# Designing a minibinder against a mycobacterial NlpC/P60 protein

The starting design is a 68-residue minibinder set against an NlpC/P60 domain-containing protein from Mycobacteriaceae.

Target: MNELAAVDRAVEAAYGYLGLPYMFAGGDLTGPTGGGFDRAGFIRRVVYAAAGTDIGRTLDTQLDNCAPLASGETADPGDVLYWVDPSSRMQKCYHQAFYTGLMTVISAVPGDLAEPGTKFDARQSRGILGAVFHEQEIDVELLTAHAPAESGPYVIIARPPYSNVG

Starting binder: MKLSEFLKPKEFKDLIKKFAKKILKEAKNLTKEEKKLLTKVANTDPSEPSFKITYKNQRALDKIVKKL

Co-folded model of the target and the binder:
């Protein structure tokens, strides 16, 4: 199996889910459940669609099953950004974003992002949305892995096992 | 990353088109093939069924960005 073909399938899967709602506990290996995904369910499905490998149901488990980039390496499409708070006792990893290239990500975004001109309950799901990784349009240093912080939040860039058979 | 930076699907796809236009305008030393790819992306309507972000196009565009 060509690893690049698996990464291509992952990117296509992520784009295919744009606009679906965020659903608490949403998503399984075969797709959305209840019409959508939660944070871990989205990434889990994308990697499974790409490579047939199940990286897990929680963000912490997924990070354990992915290969972190070494300091100084830059993200490629198919890599996942995981936000980690080492001071958290219940869950260290609290956010995710799937890197789609061009300084852009697709993420399962919970909570209260409202679209302009619409009325949303703050508790309504927002969904599978794309974003620019930073405010300036092109800055490769934001895609570069750094050493973990000893305290306070940081980002781990990790590569899912696209070459493995699960 | 701020939550207010997430975009509706159409706006997100338009952003990719905007980046291609910006690179064409501002980058130096683009190859003929890179210019051809960027021009295709810059002129493709994201709402059209033919607008596809395939891994092939996305990886090629990402390599161009990383050289800048």
């Amino acid at each position: 199996m060509n690893e690049l073909a698996a990464v291509d399938r992952a990117v296509e899967a992520a784009y295919g889910y744009l606009g679906l709602p965020y659903m608490f506990a949403g998503g399984d290996l075969t797709g959305p459940t209840g019409g959508g995904f939660d944070r871990a369910g989205f990434i889990r499905r994308v990697v499974y669609a790409a490579a047939g490998t199940d990286i897990g149901r929680t963000l912490d488990t997924q990070l354990d099953n992915c290969a972190p980039l070494a300091s100084g390496e830059t993200a490629d499409p198919g890599d996942v950004l995981y936000w980690v708070d080492p001071s958290s006792r219940m869950q260290k990893c609290y956010h995710q974003a799937f890197y789609t290239g061009l300084m852009t990500v697709i993420s399962a975004v919970p909570g209260d992002l409202a679209e302009p001109g619409t009325k949303f309950d703050a508790r309504q799901s927002r969904g599978i949305l794309g974003a620019v990784f930073h405010e300036q349009e092109i800055d490769v240093e934001l895609l570069t892995a750094h050493a973990p912080a000893e305290s306070g939040p940081y980002v781990i860039i990790a590569r899912p096992p696209y070459s493995n058979v699960g | 990353m701020k939550l207010s930076e997430f975009l509706k699907p159409k706006e997100f796809k338009d952003l990719i088109k905007k980046f291609a236009k910006k690179i064409l305008k501002e980058a130096k030393n683009l190859t003929k093939e890179e210019k051809k790819l960027l021009t295709k992306v810059a002129n493709t309507d994201p709402s059209e069924p033919s607008f596809k972000i395939t891994y092939k196009n996305q990886r090629a565009l990402d390599k161009i960005v990383k050289k800048l």

The binder's opening loop runs along the target strand at L129–A131. In its first helix, F12 rests among target Y15, L18, T104 and I106, while F19 meets target L102. Its third helix reaches from target L4 to the polar patch around D76 and Y99.

All structures and outcomes here are computed, not measured. Each candidate is made from the running best and compared with it.

## Candidate 1: K8P and Y55M

Problem: Is predicted binding weaker or stronger with K8P and Y55M?

Solution: Stronger, and this becomes the running best. Binder Y55 lies against target L4, V7 and D8, whereas M55 settles on target Y15. Position 8 makes no lasting contact either way, though proline may stiffen the loop. Neither replacement can be credited alone.

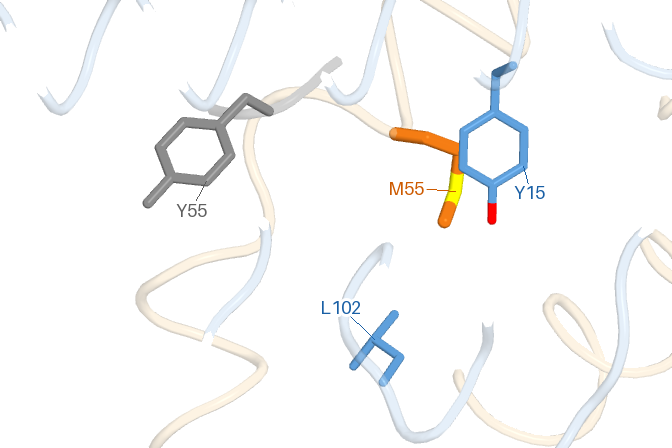
Y55M near target Y15 and L102, with the old side chain gray, the new one orange and target residues blue. The close-ups each come from a single predicted structure, whose polar contacts are dashed; a bond that most other predictions lack is treated as absent in the text.

## Candidate 2: D62F

Problem: Is D62F bad news for predicted binding?

Solution: Yes, it suffers. Despite sitting near the like-charged target D76, binder D62 hydrogen-bonds to target Y99 and the L102 backbone. Phenylalanine cannot make those bonds and only leans on target T74, suggesting that this site wants a polar group.

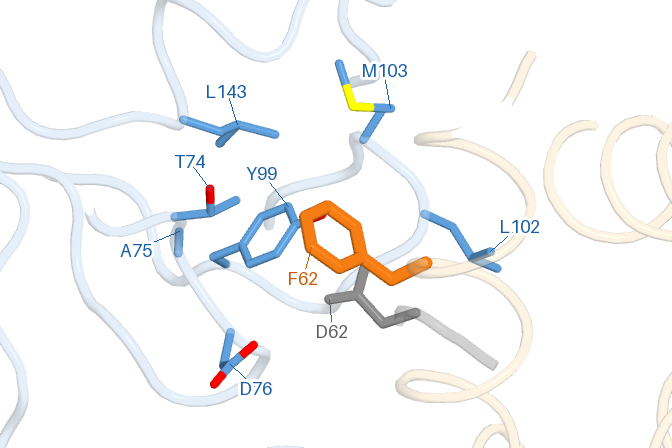
D62F near target T74, D76, Y99 and L102.

## Candidate 3: F6Y and L7V

Problem: Is modelled binding worse or better with F6Y and L7V?

Solution: Neither, so the running best stands. Binder Y6 keeps phenylalanine's packing and adds hydrogen bonds to target H95 and S107, perhaps only repaying the cost of taking its hydroxyl out of water. Binder V7 preserves the backbone bond to target G130.

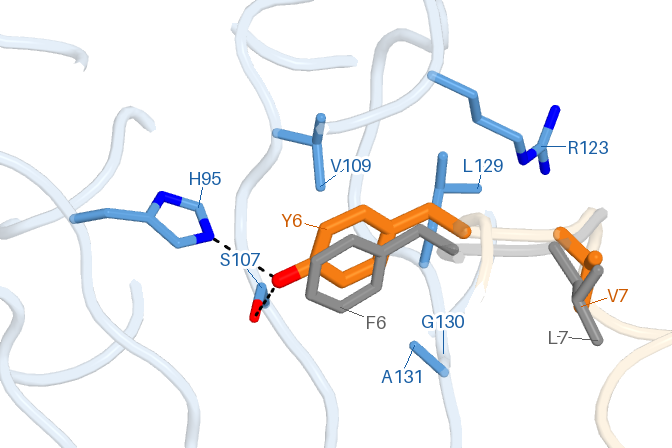
F6Y and L7V near target H95, S107, R123 and G130.

## Candidate 4: F6M, L15S and D62N

Problem: Do F6M, L15S and D62N compromise predicted binding?

Solution: No, they improve it, and all are carried forward. Binder M6 keeps the loop's packing and also reaches target V105. Binder N62 still bonds to target Y99 and turns a like-charge encounter with D76 into a hydrogen bond. Binder S15 gives up most of leucine's contact with target V132. The first two changes look helpful, but none is tested alone.

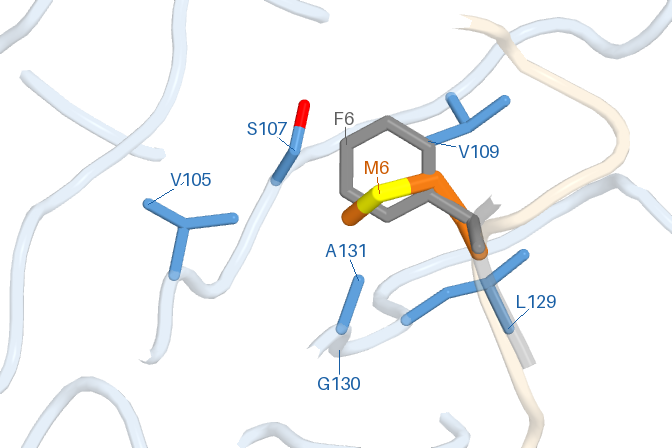
F6M near target V105, S107, V109 and L129.

## Candidate 5: L7H, F12T and F51M

Problem: Should we worry that L7H, F12T and F51M might wreck binding?

Solution: Yes, it is predicted to worsen sharply, with no reliable placement of the binder. Binder F12 fills a broad hydrophobic site, L7 bonds to target G130 through its backbone, and F51 only grazes target Y15. Shrinking F12 is the likeliest cause, though unproven here.

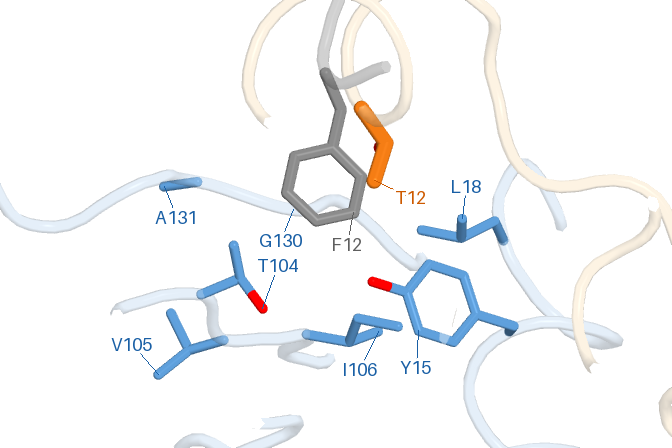
F12T near target Y15, L18, T104 and I106.

## Candidate 6: P9F

Problem: Say we engineer in P9F. Is the prediction a gain, a loss or no real change?

Solution: A large loss, leaving the binding position uncertain. Binder P9 sits against target L18 and G19 at the start of the first helix. Phenylalanine probably crowds that spot or loses the backbone shape that proline imposes.

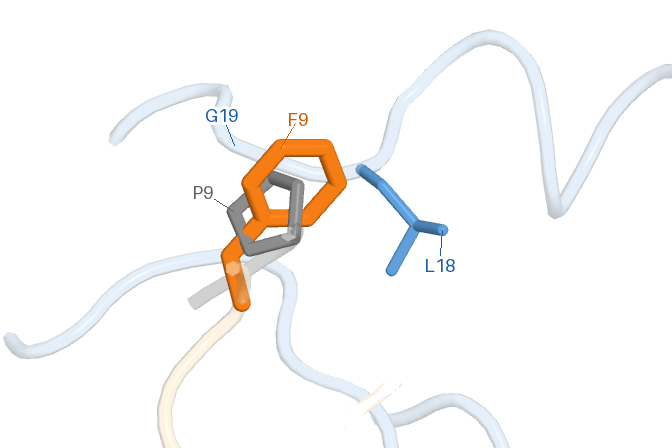
P9F near target L18 and G19.

## Candidate 7: M6Q, I23V and L61V

Problem: With M6Q, I23V and L61V, is computed binding weaker or stronger?

Solution: Weaker. Of methionine's partners, binder Q6 retains only target V109 and L129, plausibly because an amide suits this greasy site poorly. Binder V23 stays peripheral and V61 still meets target L102, although either may share the blame.

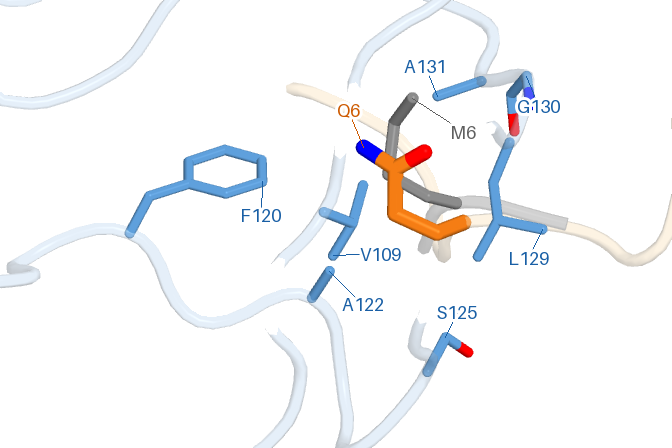
M6Q near target V109, L129, G130 and A131.

## Candidate 8: F12I

Problem: Does F12I spell trouble for predicted binding?

Solution: Yes, it falls steeply. Binder I12 still touches target G130 and A131 but loses Y15, L18, T104 and I106. Since isoleucine is also hydrophobic, the ring's reach and flat shape appear to matter.

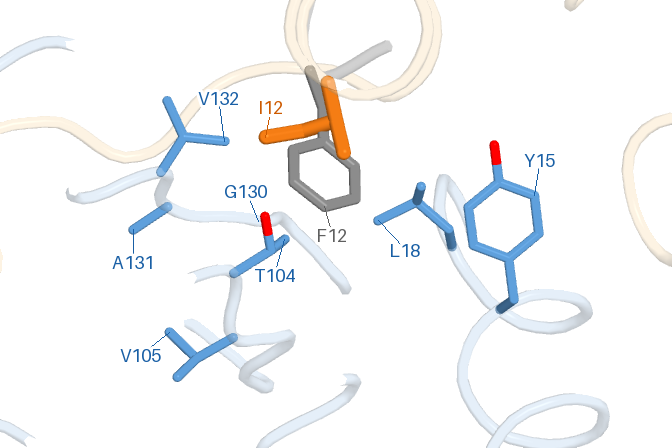
F12I near target Y15, L18, T104 and A131.

## Candidate 9: L7Q, P9Y and F12I

Problem: Is binding expected to be worse or better with L7Q, P9Y and F12I?

Solution: Much worse, and no dependable arrangement emerges. F12I is already damaging alone, and P9Y puts another bulky ring where proline meets target L18 and G19. The effect of L7Q cannot be separated out.

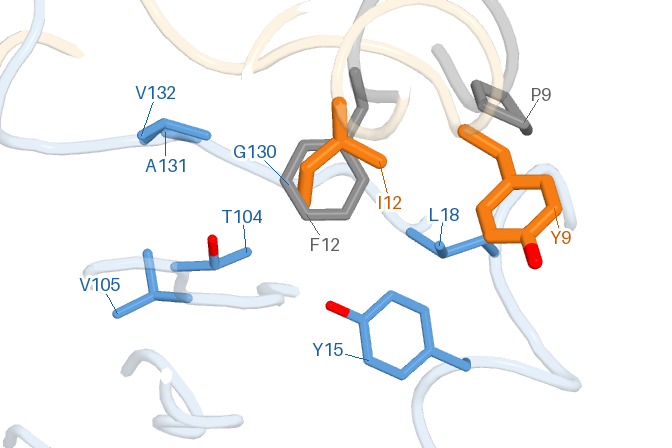
F12I and P9Y near target Y15, L18 and T104.

## Candidate 10: F12H, S15G and F51E

Problem: Do F12H, S15G and F51E compromise modelled binding?

Solution: Yes, severely, and the binder finds no convincing position. Histidine brings polarity to F12's hydrophobic site, glycine may loosen the first helix, and glutamate places a charge near target Y15. Any of these could contribute.

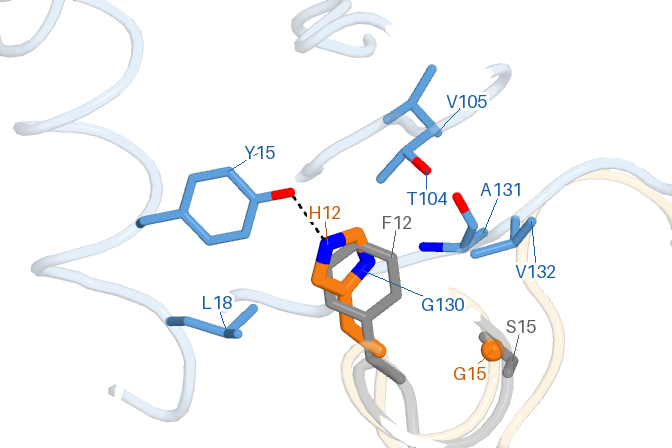
F12H and S15G near target L18, T104 and V132.

## Candidate 11: M6I

Problem: Is there reason to fear for binding with M6I?

Solution: Yes, it is predicted to weaken. Binder I6 keeps target V109 and L129 but trades V105, S107, G130 and A131 for F120 and A122. The binder shifts, and new backbone bonds to target V132 and H134 do not compensate. Isoleucine's early branch probably fits less well than methionine's longer chain.

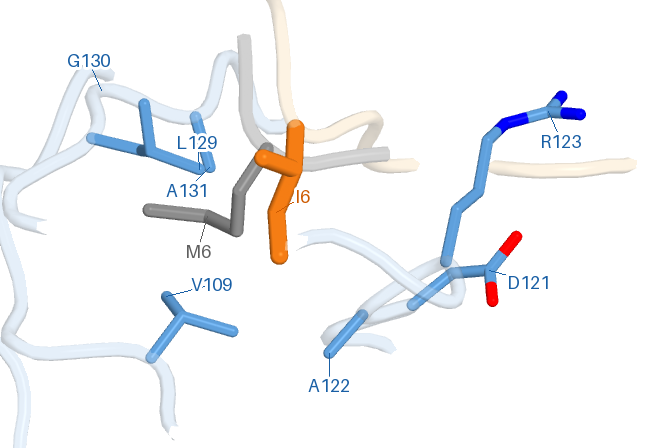
M6I near target V109, A122 and L129.

## Candidate 12: L3F

Problem: Suppose we introduce L3F. Is a gain, a loss or no real change predicted?

Solution: No real change, so leucine stays. Binder L3 touches target H95, and the larger ring adds W83 and L113. That extra contact near the chain's end seems to count for little.

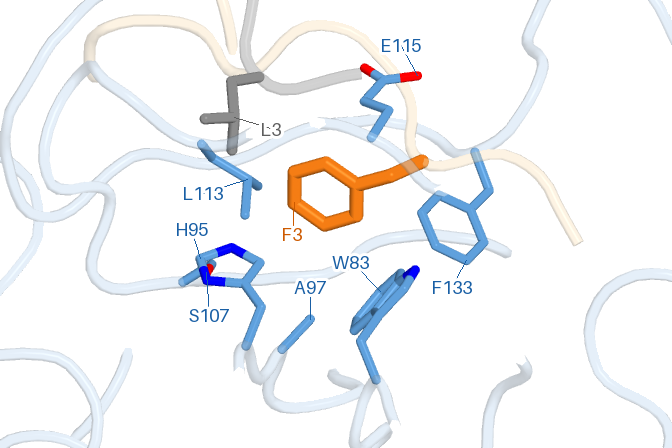
L3F near target W83, H95 and L113.

## Candidate 13: F19M

Problem: Weaker or stronger in the prediction: the binder with F19M?

Solution: Weaker. Binder F19 spans target L102, M103, V132, H134 and I138, while methionine holds only V132 and I138. A broad ring appears to cover this surface better than a narrow chain.

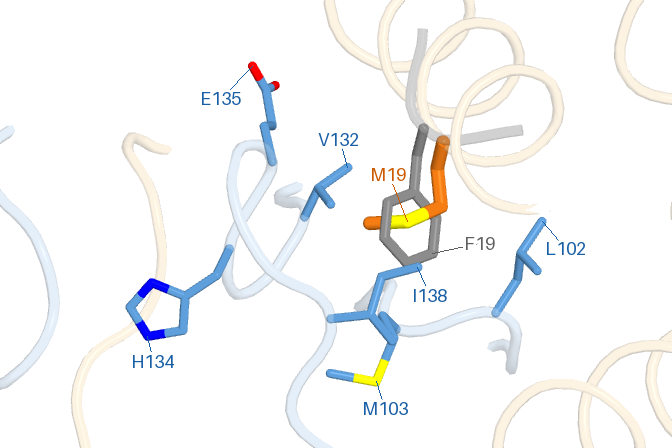
F19M near target L102, M103, V132 and I138.

## Candidate 14: E5D and M55R

Problem: Are E5D and M55R bad news for computed binding?

Solution: No, the news is neutral, and neither is kept. The binder shifts: R55 forms a salt bridge with target D76 in place of methionine's contact with Y15, and the previously marginal position 5 reaches target Q136 and I138. Binder F19 and V65 both leave target L102, so gains and losses may cancel.

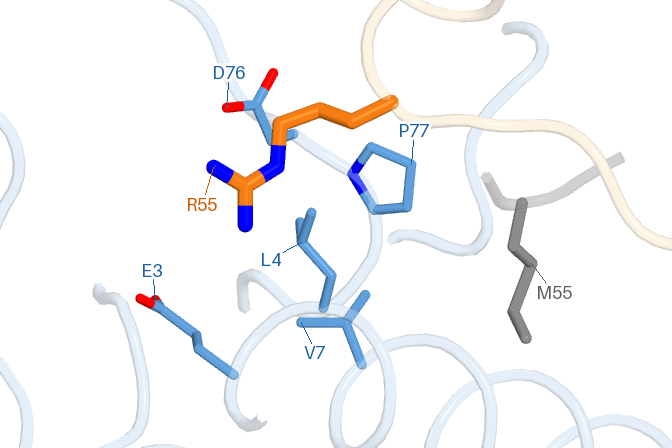
M55R near target L4, V7, D76 and P77.

## Candidate 15: S15F

Problem: Does S15F make predicted binding worse or better?

Solution: Far worse, with no trustworthy placement. Binder S15 just brushes target V132. Leucine is accommodated here in the starting design, so the trouble is probably the bulk and rigidity of a ring.

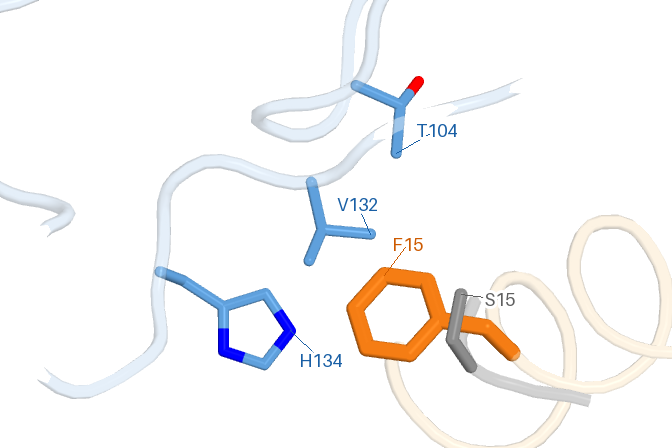
S15F near target T104, V132 and H134.

## Candidate 16: F19R, R59K and K66G

Problem: Do F19R, R59K and K66G compromise expected binding?

Solution: Yes. Binder R19 exchanges hydrophobic packing for hydrogen bonds and a salt bridge to target E135. Position 59 moves its salt bridge from target D8 to D76, while G66 loses lysine's links to target T74 and D76. Losing the ring fits the F19M result, but the causes are entangled.

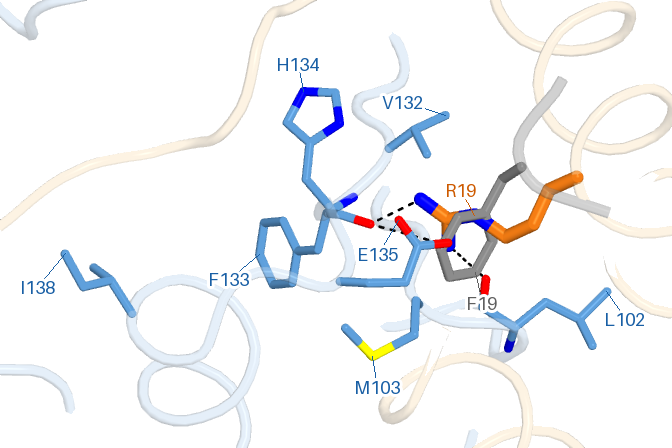
F19R near target L102, F133 and E135.

## Candidate 17: S50L

Problem: Should we be worried about binding with S50L?

Solution: No, it is predicted to strengthen greatly, making this the running best. Neither side chain steadily touches the target. Elsewhere, binder M6 gains target I106 and P8 gains L129, while F12 loses Y15 and I106. These contacts do not explain the gain; leucine may instead stabilize the third helix or the binder's fold.

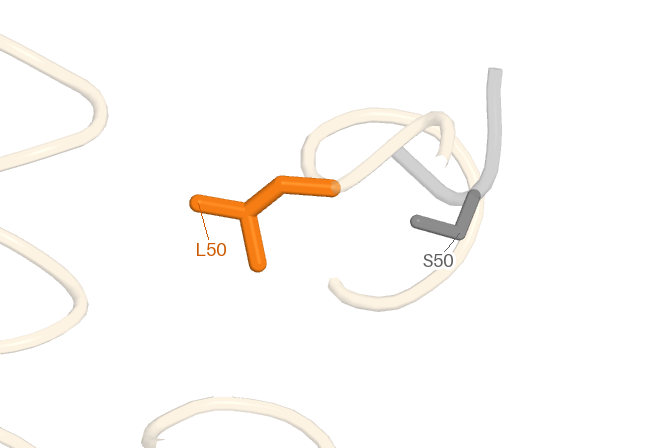
S50L, with no target residue close enough to be drawn.

## Candidate 18: V65F

Problem: Say we build in V65F. Is the forecast a gain, a loss or no real change?

Solution: A loss. Binder F65 keeps valine's contacts with target L102 and M103 and adds V140 and L143. However, binder K66 loses its hydrogen bond to target T74, and M6 leaves target I106. The larger ring may nudge the interface out of alignment.

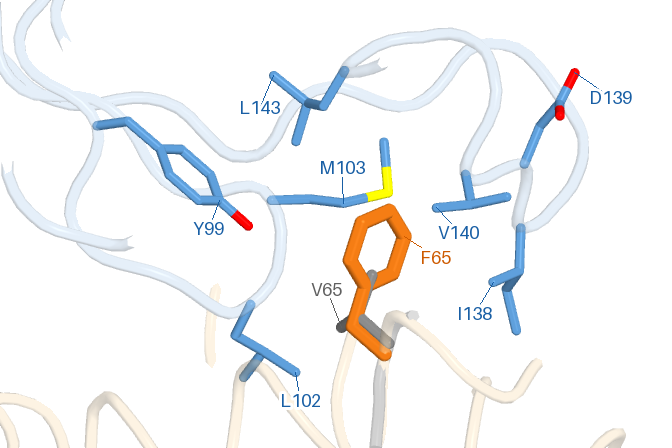
V65F near target L102, M103, V140 and L143.

## The resulting design

Candidate 17 is the best overall, carrying F6M, K8P, L15S, S50L, Y55M and D62N. It is predicted to bind far better than the start, with a confidently modelled interface.

Final binder: MKLSEMLPPKEFKDSIKKFAKKILKEAKNLTKEEKKLLTKVANTDPSEPLFKITMKNQRALNKIVKKL

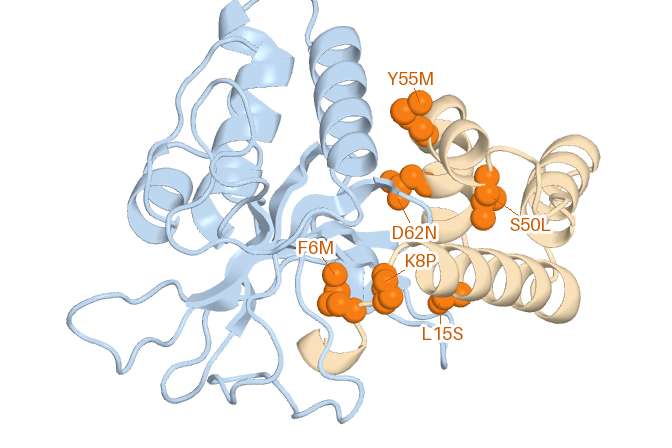
The final complex, with the target pale blue, the binder pale orange and side chains that differ from the start as orange spheres.

## What this target wants

The predictions favor a hydrophobic center with shape-matched side chains. Binder position 12 wants phenylalanine against target L18, T104, G130 and A131, and position 19 wants it across target L102, M103, V132 and I138. Position 6 suits methionine or an aromatic ring near target V109 and L129, beside the backbone bond from binder position 7 to target G130. Position 9 favors proline.

In the binder's third helix, the predictions favor a small polar residue at 62, such as asparagine, facing target D76 and Y99, and compact valine at 65. Leucine at 50 helps without steady target contact.

They argue against isoleucine at binder positions 6 and 12, methionine at 19, and phenylalanine at 9, 15, 62 or 65. Extra contacts alone are no assurance of better predicted binding.